# Fitting a helical minibinder to a bacterial N-acetyltransferase

This site on a bacterial N-acetyltransferase posed a mixed chemical problem. Aromatic and aliphatic side chains lay among prolines, exposed loop backbone and charges of both signs, so a binder had to cover greasy surface without stranding the polar groups beside it.

Target sequence: MAEIQIKKEKSDSPVVYKMSNALWEEIQTRYSFQAPNPYQPKDFAEDWSGVWIAYDGETAVGSIALLPFEGEESELDLMFVSKNHRKQGIAEKLLATVESFATETGYTSIKLRAGEPQPEAIAFYKKMGFEPIPSFGKWKSDLTAVCFEKVLN

Starting binder, 87 residues long: SEELKQAYKELVRAYESIIRYLSRELKRAESNGDEKKTEMWRTIKEEFEEIAAILKKLDENGNWPEEIFEEAYEFLVDFQRIYLLNQ

A model of the two together, with the target as the first chain:
């Protein structure tokens, strides 16, 4: 595994926009629809939130984000690793970085919601200590998502 | 305002585009006999259709409340993040 470096980036920085836009273009092409890019930098602008980028040299190859959820809980978002860099431990490094940040910030847990996760994603989160929890959210469609939580110590 | 009127039209177009995608996924799940996915895609599609109907009715009546736009936009963003980006 080459020298993957993980760096917290400003949510409105060019590298975050570039990664977000490239991913969104791929999604719209793959599924044949058009909609605005869902990325909202303001959601990650506060000190108790963040966006982290994984770099292979100068090339951005992965991302993860964290934002507040309810009370002292947090929510994981934007987990992505480029296809050519998968299965190299990058997702594990990204998650470990966020867990350290969440613990230092004082969050009691990290939650996530996945609409139709692949079996390998389910296995990954279970391996990393996440446990299934009942679906949550304010929208009827949120209750169809697969949800996990990791309690922090 | 003219800006909010335009934003409603653009949001309705995005909703309609996603409803077409959801219709394709629902048909695929039905064809495969996958009852769990069929119920999932039907639920999501129905919610998009309900919100789109509200937005269209408001636009047709010349009414563009900002708070309803913001909530409908939040729903779209949440769906995109949960179902399209986190897969």
């Amino acid at each position: 595994m080459a020298e993957i470096q993980i760096k917290k980036e400003k949510s409105d920085s060019p590298v975050v926009y570039k990664m977000s836009n490239a991913l969104w273009e791929e999604i719209q092409t793959r599924y044949s629809f058009q909609a605005p890019n869902p990325y909202q930098p303001k959601d990650f602008a506060e000190d108790w939130s963040g966006v982290w980028i994984a770099y292979d040299g100068e090339t951005a190859v992965g991302s993860i984000a964290l934002l507040p959820f309810e009370g002292e809980e947090s929510e994981l978002d934007l987990m992505f690793v480029s296809k050519n860099h998968r299965k190299q431990g990058i997702a594990e490094k990204l998650l470990a970085t966020v867990e350290s940040f969440a613990t230092e910030t004082g969050y009691t847990s990290i939650k996530l919601r996945a609409g139709e996760p692949q079996p390998e994603a389910i296995a990954f989160y279970k391996k990393m200590g996440f446990e299934p929890i009942p679906s949550f959210g304010k929208w009827k469609s949120d209750l169809t998502a697969v949800c996990f939580e990791k309690v922090l110590n | 305002s003219e800006e909010l009127k335009q934003a409603y039209k653009e949001l309705v177009r995005a909703y309609e585009s996603i409803i077409r995608y959801l219709s394709r996924e629902l048909k695929r799940a039905e064809s495969n006999g996958d009852e769990k996915k069929t119920e999932m895609w039907r639920t999501i599609k129905e919610e998009f259709e309900e919100i789109a109907a509200i937005l269209k009715k408001l636009d047709e009546n010349g009414n563009w409340p900002e708070e309803i736009f913001e909530e409908a936009y939040e729903f779209l963003v949440d769906f995109q993040r949960i179902y399209l980006l986190n897969q």

Every verdict on binding here, like every structure, came from computation rather than experiment. Each trial made swaps in the binder and compared the result with the baseline, the best design up to that point.

## Contacts along the target's loops

Trial 1 combined p.Glu47Leu in helix 2 with p.Arg81Glu in helix 3 and was computed to be strongly unfavorable. Binder Glu47 had hydrogen-bonded to target Lys140 and Ser141, while binder Arg81 had formed salt bridges with target Asp43 and Asp77. The variant could not be placed reliably. Leucine's side chain cannot hydrogen-bond and glutamate would repel the aspartates, so either swap could have been responsible.

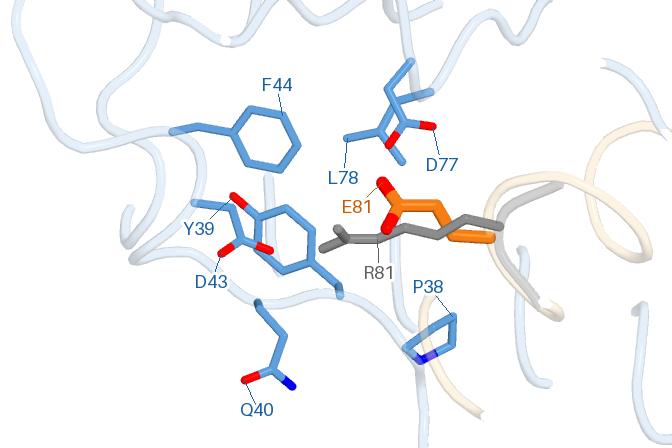
Binder p.Arg81Glu, overlaid on the earlier pose near target Pro38, Asp43 and Asp77, with the old side chain gray, the new one orange and target residues blue. These views use one predicted model apiece and draw its polar contacts as dashes; the description keeps to bonds found in a majority of the models.

In trial 2, p.Ile18Arg in helix 1 and p.Met40Asp in helix 2 were heavily disfavored by the calculation. Binder Ile18 had rested against target Phe33 and Ala35, and binder Met40 against target Thr144. No dependable binding geometry emerged, perhaps because charged groups are costly to strip of water where nonpolar ones had fitted.

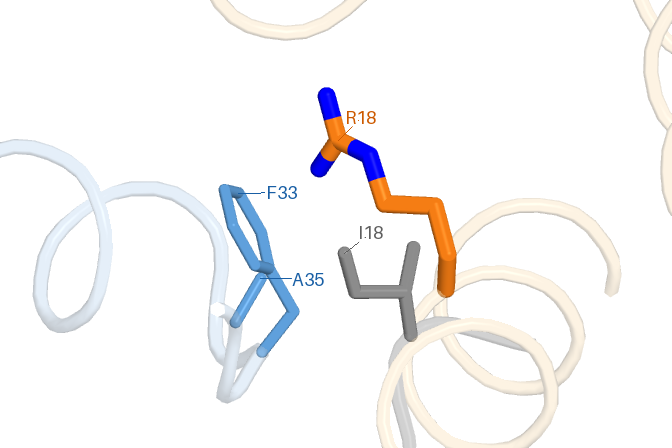
Binder p.Ile18Arg beside target Phe33 and Ala35.

Trial 3 paired p.Ser17Lys with p.Met40Tyr, and the calculation disfavored it. Binder Lys17 still touched target Gln34 but lacked serine's hydrogen bond to its backbone. Binder Tyr40 kept contact with target Thr144 and bonded to the target's Glu116 backbone, while binder Ile18 left target Ala35. The new bond apparently did not repay the losses.

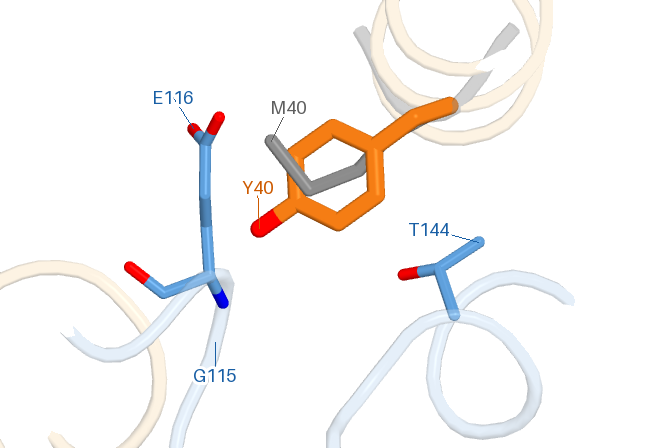
Binder p.Met40Tyr with target Gly115, Glu116 and Thr144.

## Helix 3, the tail and their neighbors

The swaps of trial 4, p.Phe75Met and p.Tyr83Leu, were computed to be unfavorable. Binder position 75 stayed against target Trp139. Binder Tyr83, however, had hydrogen-bonded to target Thr144 and to the backbone of target Ser141 and Ala145, whereas leucine lay against target Tyr31 and Phe33 in a shifted complex. Losing those polar links was a plausible cost.

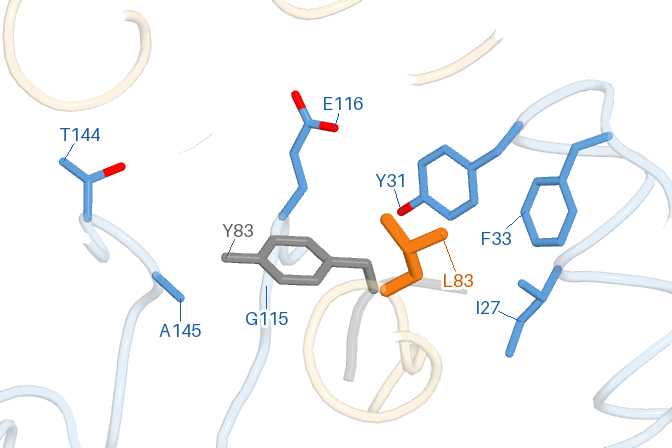
Binder p.Tyr83Leu among target Tyr31, Phe33, Thr144 and Ala145.

Trial 5 introduced p.Met40His and p.Gln80Tyr, which the calculation strongly disfavored. Binder Gln80 had fitted against target Trp24 and Pro38 and bonded to the target's Pro36 backbone. A rigid ring may have been too bulky there, but without a trustworthy model its effect could not be separated from that of the histidine.

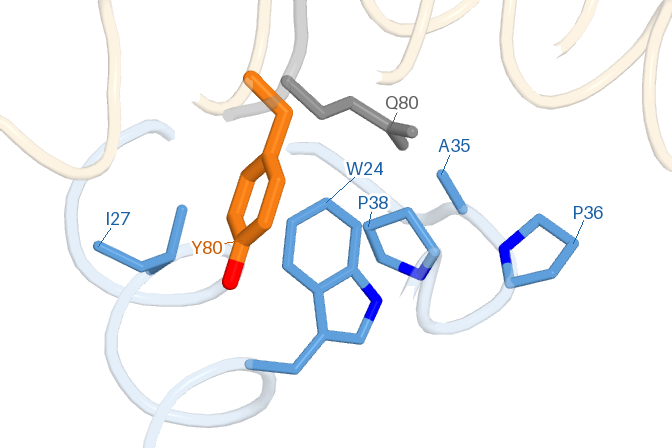
Binder p.Gln80Tyr near target Trp24, Pro36 and Pro38.

With p.Ile82Ser and p.Tyr83Thr, trial 6 was computed to be unfavorable. Binder Ile82 had leaned on target Arg113 and shared a main-chain hydrogen bond with target Gly115. The binder shifted, serine only grazed that glycine, and threonine merely brushed target Ile27 and Tyr31. Both seemed too short to replace the old contacts, despite their hydroxyls.

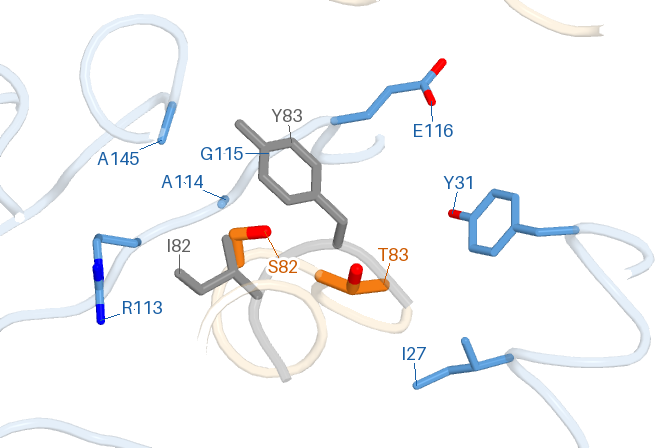
Binder p.Ile82Ser and p.Tyr83Thr with target Ile27, Tyr31, Arg113 and Gly115.

Trial 7 brought p.Val77Gln and p.Leu85Phe and was computed to be favorable. Binder Gln77 kept valine's contact with target Pro38 and added a hydrogen bond to the target's Asn37 backbone. In the binder's tail, Leu85 had touched target Leu23 and Trp24; after a shift in pose, phenylalanine also reached target Pro38, Tyr39 and Leu78. The ring probably filled this hydrophobic patch better, although neither swap was tested alone. Both entered the baseline.

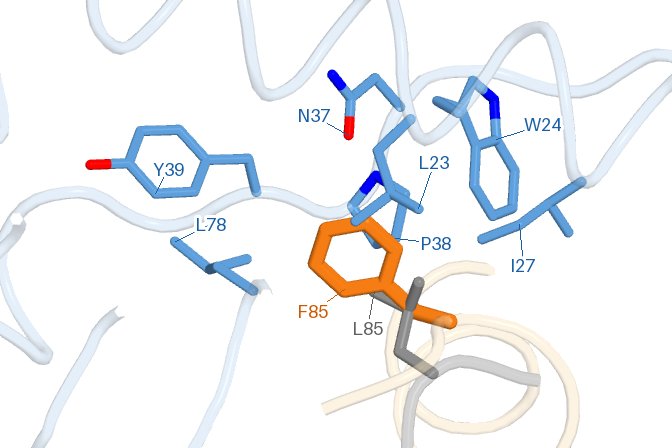
Binder p.Leu85Phe among target Leu23, Trp24, Pro38, Tyr39 and Leu78, with the old binder overlaid on the new pose.

In trial 8, p.Ile18Tyr and p.Gln80Arg were disfavored by the calculation. Binder Tyr18 kept isoleucine's partners, target Phe33 and Ala35. Binder Arg80 gained a salt bridge to target Asp77 but gave up target Pro36 and Pro38 as the complex rearranged. An added ion pair was evidently no guarantee of improvement.

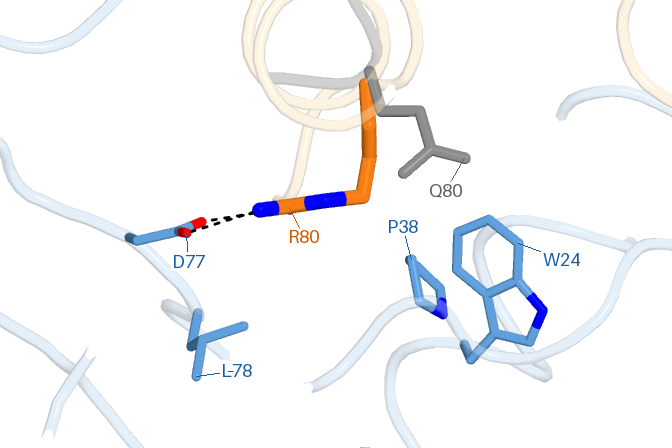
Binder p.Gln80Arg near target Trp24, Pro38 and Asp77, with the old binder superposed on the new pose.

Trial 9, p.Leu76Val with p.Gln87Arg, was computed to be unfavorable. Shortening binder Leu76 removed its contact with target Pro36. Binder residue 87 moved from target Asp77 to target Leu23 and Met79, forming a salt bridge with target Glu26 but also approaching target Arg30. Repulsion there, or the lost packing, may have outweighed the gain.

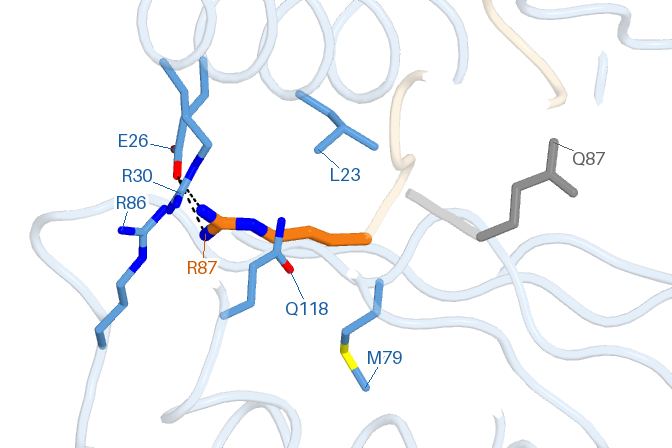
Binder p.Gln87Arg with target Leu23, Glu26, Arg30 and Met79, the old binder overlaid on the new pose.

Trial 10 joined p.Lys36Arg to p.Gln80Ser, and the calculation favored the pair. In helix 2, binder Arg36 settled against target Leu143, which lysine had only skimmed. Binder Ser80 retained target Pro38 while losing target Trp24 and the backbone bond to target Pro36; elsewhere, binder Tyr21 gained target Phe33. A smaller residue may have eased the fit, but the contacts did not fully explain the improvement. Both swaps were carried forward.

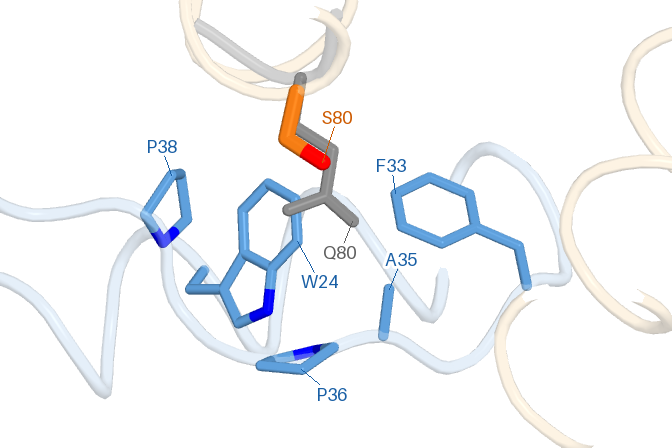
Binder p.Gln80Ser beside target Trp24, Pro36 and Pro38.

## Around the target's aromatic residues

In trial 11, p.Tyr21Phe and p.Glu67Lys were computed to be about neutral, and the baseline stood. Either ring at binder position 21 lay against target Tyr31 and Phe33, suggesting that the hydroxyl was dispensable. Binder position 67 had no lasting contact with the target, whichever charge it carried.

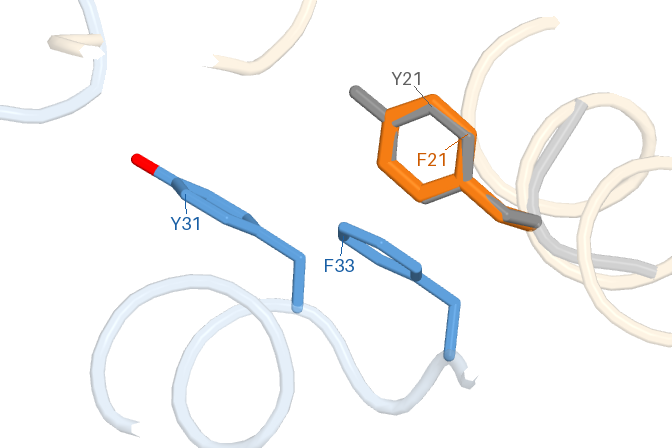
Binder p.Tyr21Phe with target Tyr31 and Phe33.

Trial 12 made p.Arg24Asp and p.Leu84Ala, a combination the calculation sharply disfavored. Binder Arg24 had hydrogen-bonded to the backbone of target Tyr31 and Ser32, but aspartate, shorter and a poor donor, held no stable contact. Binder Ala84 stayed on target Trp24 and exchanged target Phe33 for Pro38 as the pose moved. Lost hydrogen bonds and reduced nonpolar bulk were both likely costs.

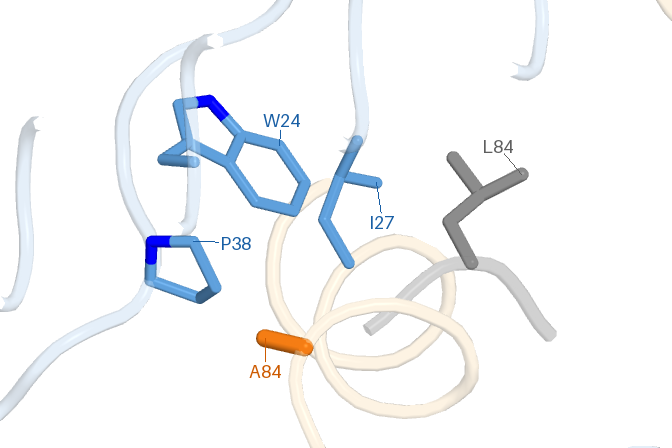
Binder p.Leu84Ala near target Trp24, Ile27 and Pro38, with the old binder superposed on the new pose.

## The target's proline loop and the helix 2 edge

For trial 13, p.Leu76Arg and p.Arg81Ser were computed to be highly unfavorable. Binder Arg76 bonded to the backbone of target Pro36, where leucine had made nonpolar contact. In this baseline, binder Arg81 had hydrogen-bonded to target Gln40 and the target's Pro38 backbone; serine bonded to target Asp77 instead. The binder shifted, possibly because its hold on that loop had changed.

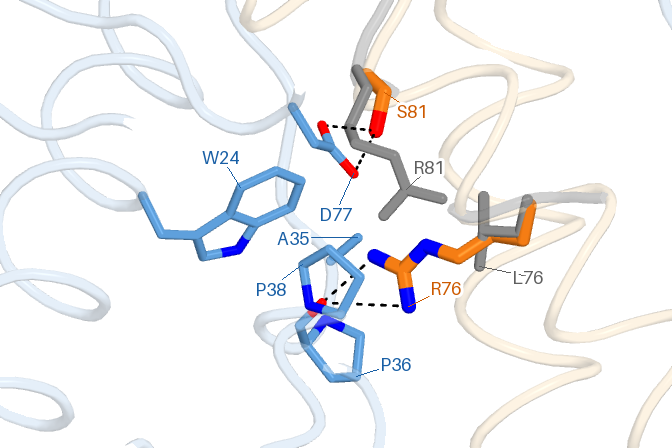
Binder p.Leu76Arg and p.Arg81Ser with target Pro36, Pro38 and Asp77, the old binder overlaid on the new pose.

Trial 14 combined p.Met40Lys and p.Arg81Val and was disfavored by the calculation. Binder residue 40 left target Asp142 and Leu143 for a salt bridge with target Glu116 and backbone bonds to target Gly115 and Thr144. Binder Val81 touched target Pro38 and Asp77 without arginine's hydrogen bonds. The lysine's new links apparently could not offset what the shifted complex had lost.

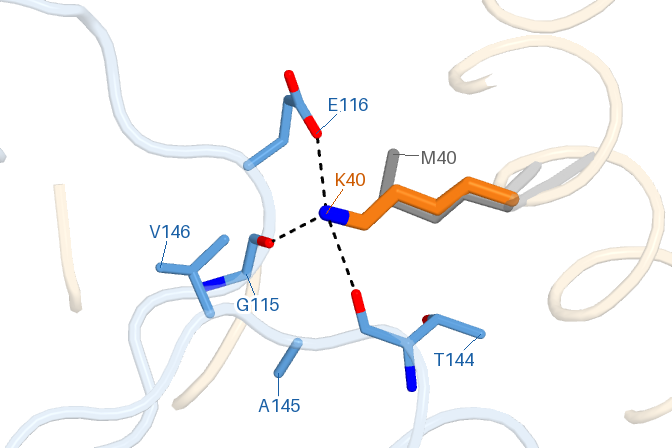
Binder p.Met40Lys near target Gly115, Glu116 and Thr144, with the old binder superposed on the new pose.

In trial 15, p.Arg36Lys and p.Gln77Met made little computed difference and were not kept. Binder Lys36 again only skimmed target Leu143, while binder Met77 traded the bond to target Asn37 for packing against target Pro36, keeping target Pro38. This hinted that neither outgoing residue was essential, though opposing effects could have cancelled.

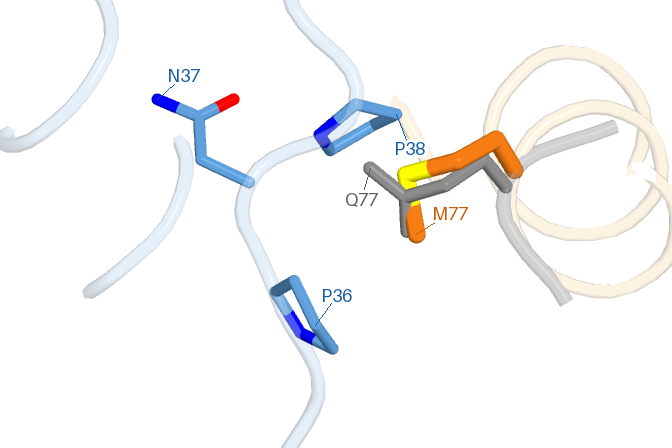
Binder p.Gln77Met along target Pro36, Asn37 and Pro38.

Trial 16, p.Lys37Leu with p.Arg81Gln, was strongly disfavored by the calculation. Binder Lys37 had formed a salt bridge with target Glu116, whereas leucine met target Pro117. Binder Gln81 bonded to target Asp77 in place of target Pro38 and Gln40. The binder adopted a different pose, suggesting that one or both basic residues had helped orient it.

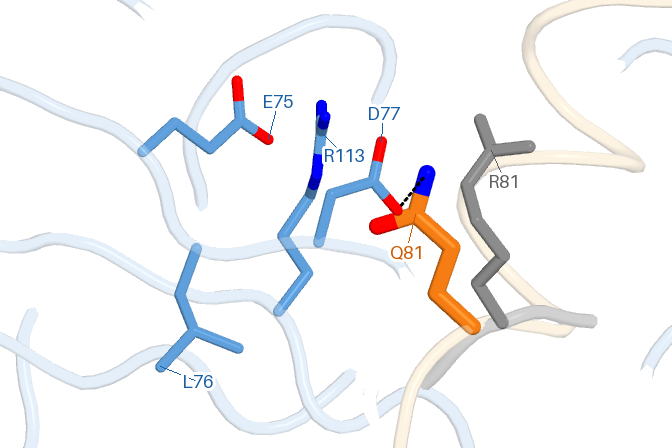
Binder p.Arg81Gln near target Asp77 and Arg113, with the old binder overlaid on the new pose.

## The surface beside target Tyr31

The calculation was largely indifferent to trial 17, p.Tyr21Phe with p.Gln87His, so the baseline remained. Binder Phe21 again preserved the aromatic contacts. Binder Gln87 had made only glancing contacts in this baseline, and histidine both packed against and hydrogen-bonded to target Tyr31. The contacts did not explain why this brought no gain.

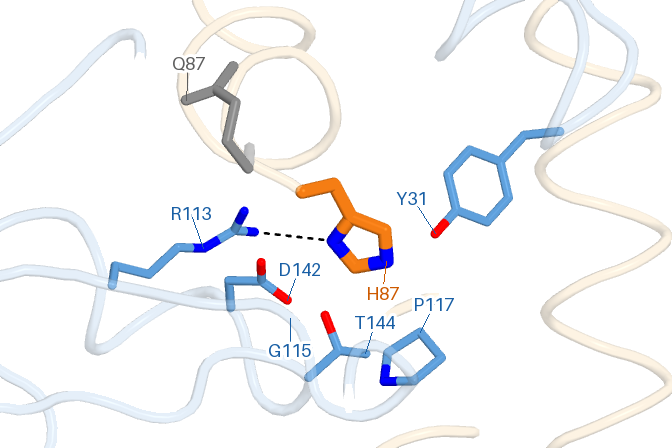
Binder p.Gln87His with target Tyr31, Arg113 and Gly115, the old binder superposed on the new pose.

Trial 18 applied p.Leu76Val and p.Leu84Val and was computed to be very unfavorable. Binder Val76 scarcely reached target Pro36, although binder Val84 kept target Trp24 and Phe33 and added target Tyr31. Hydrogen bonds disappeared between binder Arg81 and target Gln40, and between binder Tyr83 and the target's Ser141 backbone. Valine is shorter than leucine and less suited to helices, so it may have disturbed how helix 3 sat.

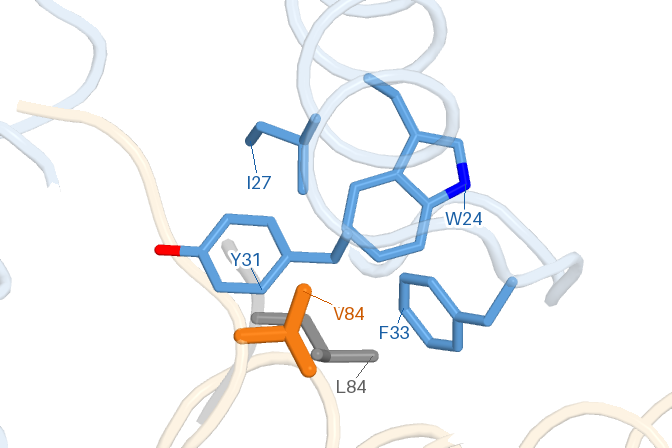
Binder p.Leu84Val among target Trp24, Ile27, Tyr31 and Phe33.

## The interface as a whole

The best design came from trial 10 and carried p.Lys36Arg, p.Val77Gln, p.Gln80Ser and p.Leu85Phe. The calculation strongly favored it over the start, and its interface was predicted with confidence.

Final binder: SEELKQAYKELVRAYESIIRYLSRELKRAESNGDERKTEMWRTIKEEFEEIAAILKKLDENGNWPEEIFEEAYEFLQDFSRIYLFNQ

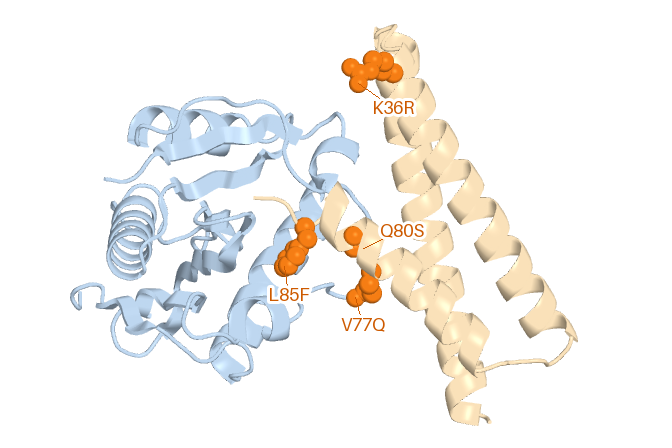
The final complex, with the target pale blue, the binder pale orange and side chains that differ from the start as orange spheres.

Because swaps came in pairs, preferences at single positions remained inferences. The predictions favored a hydrophobic center, with binder Phe85 and Leu84 around target Trp24 and binder Leu76 on target Pro36. Beside target Pro38, they preferred a small serine at binder position 80 and accepted glutamine or methionine at 77. Binder Ile18 and an aromatic ring at 21 covered target Phe33, while binder Met40 and Arg36 met target Leu143, with lysine tolerated at 36.

Around that center, the predictions favored long side chains with polar tips: binder Arg81 at target Pro38 and Gln40, binder Tyr83 at target Ser141, binder Arg24 at the backbone of target Tyr31 and Ser32, and binder Lys37 at target Glu116. They disfavored designs that replaced binder Arg81 or Met40, shortened binder residues 76, 83 or 84, or put tyrosine or arginine at 80, even when a new salt bridge or hydrogen bond appeared in return.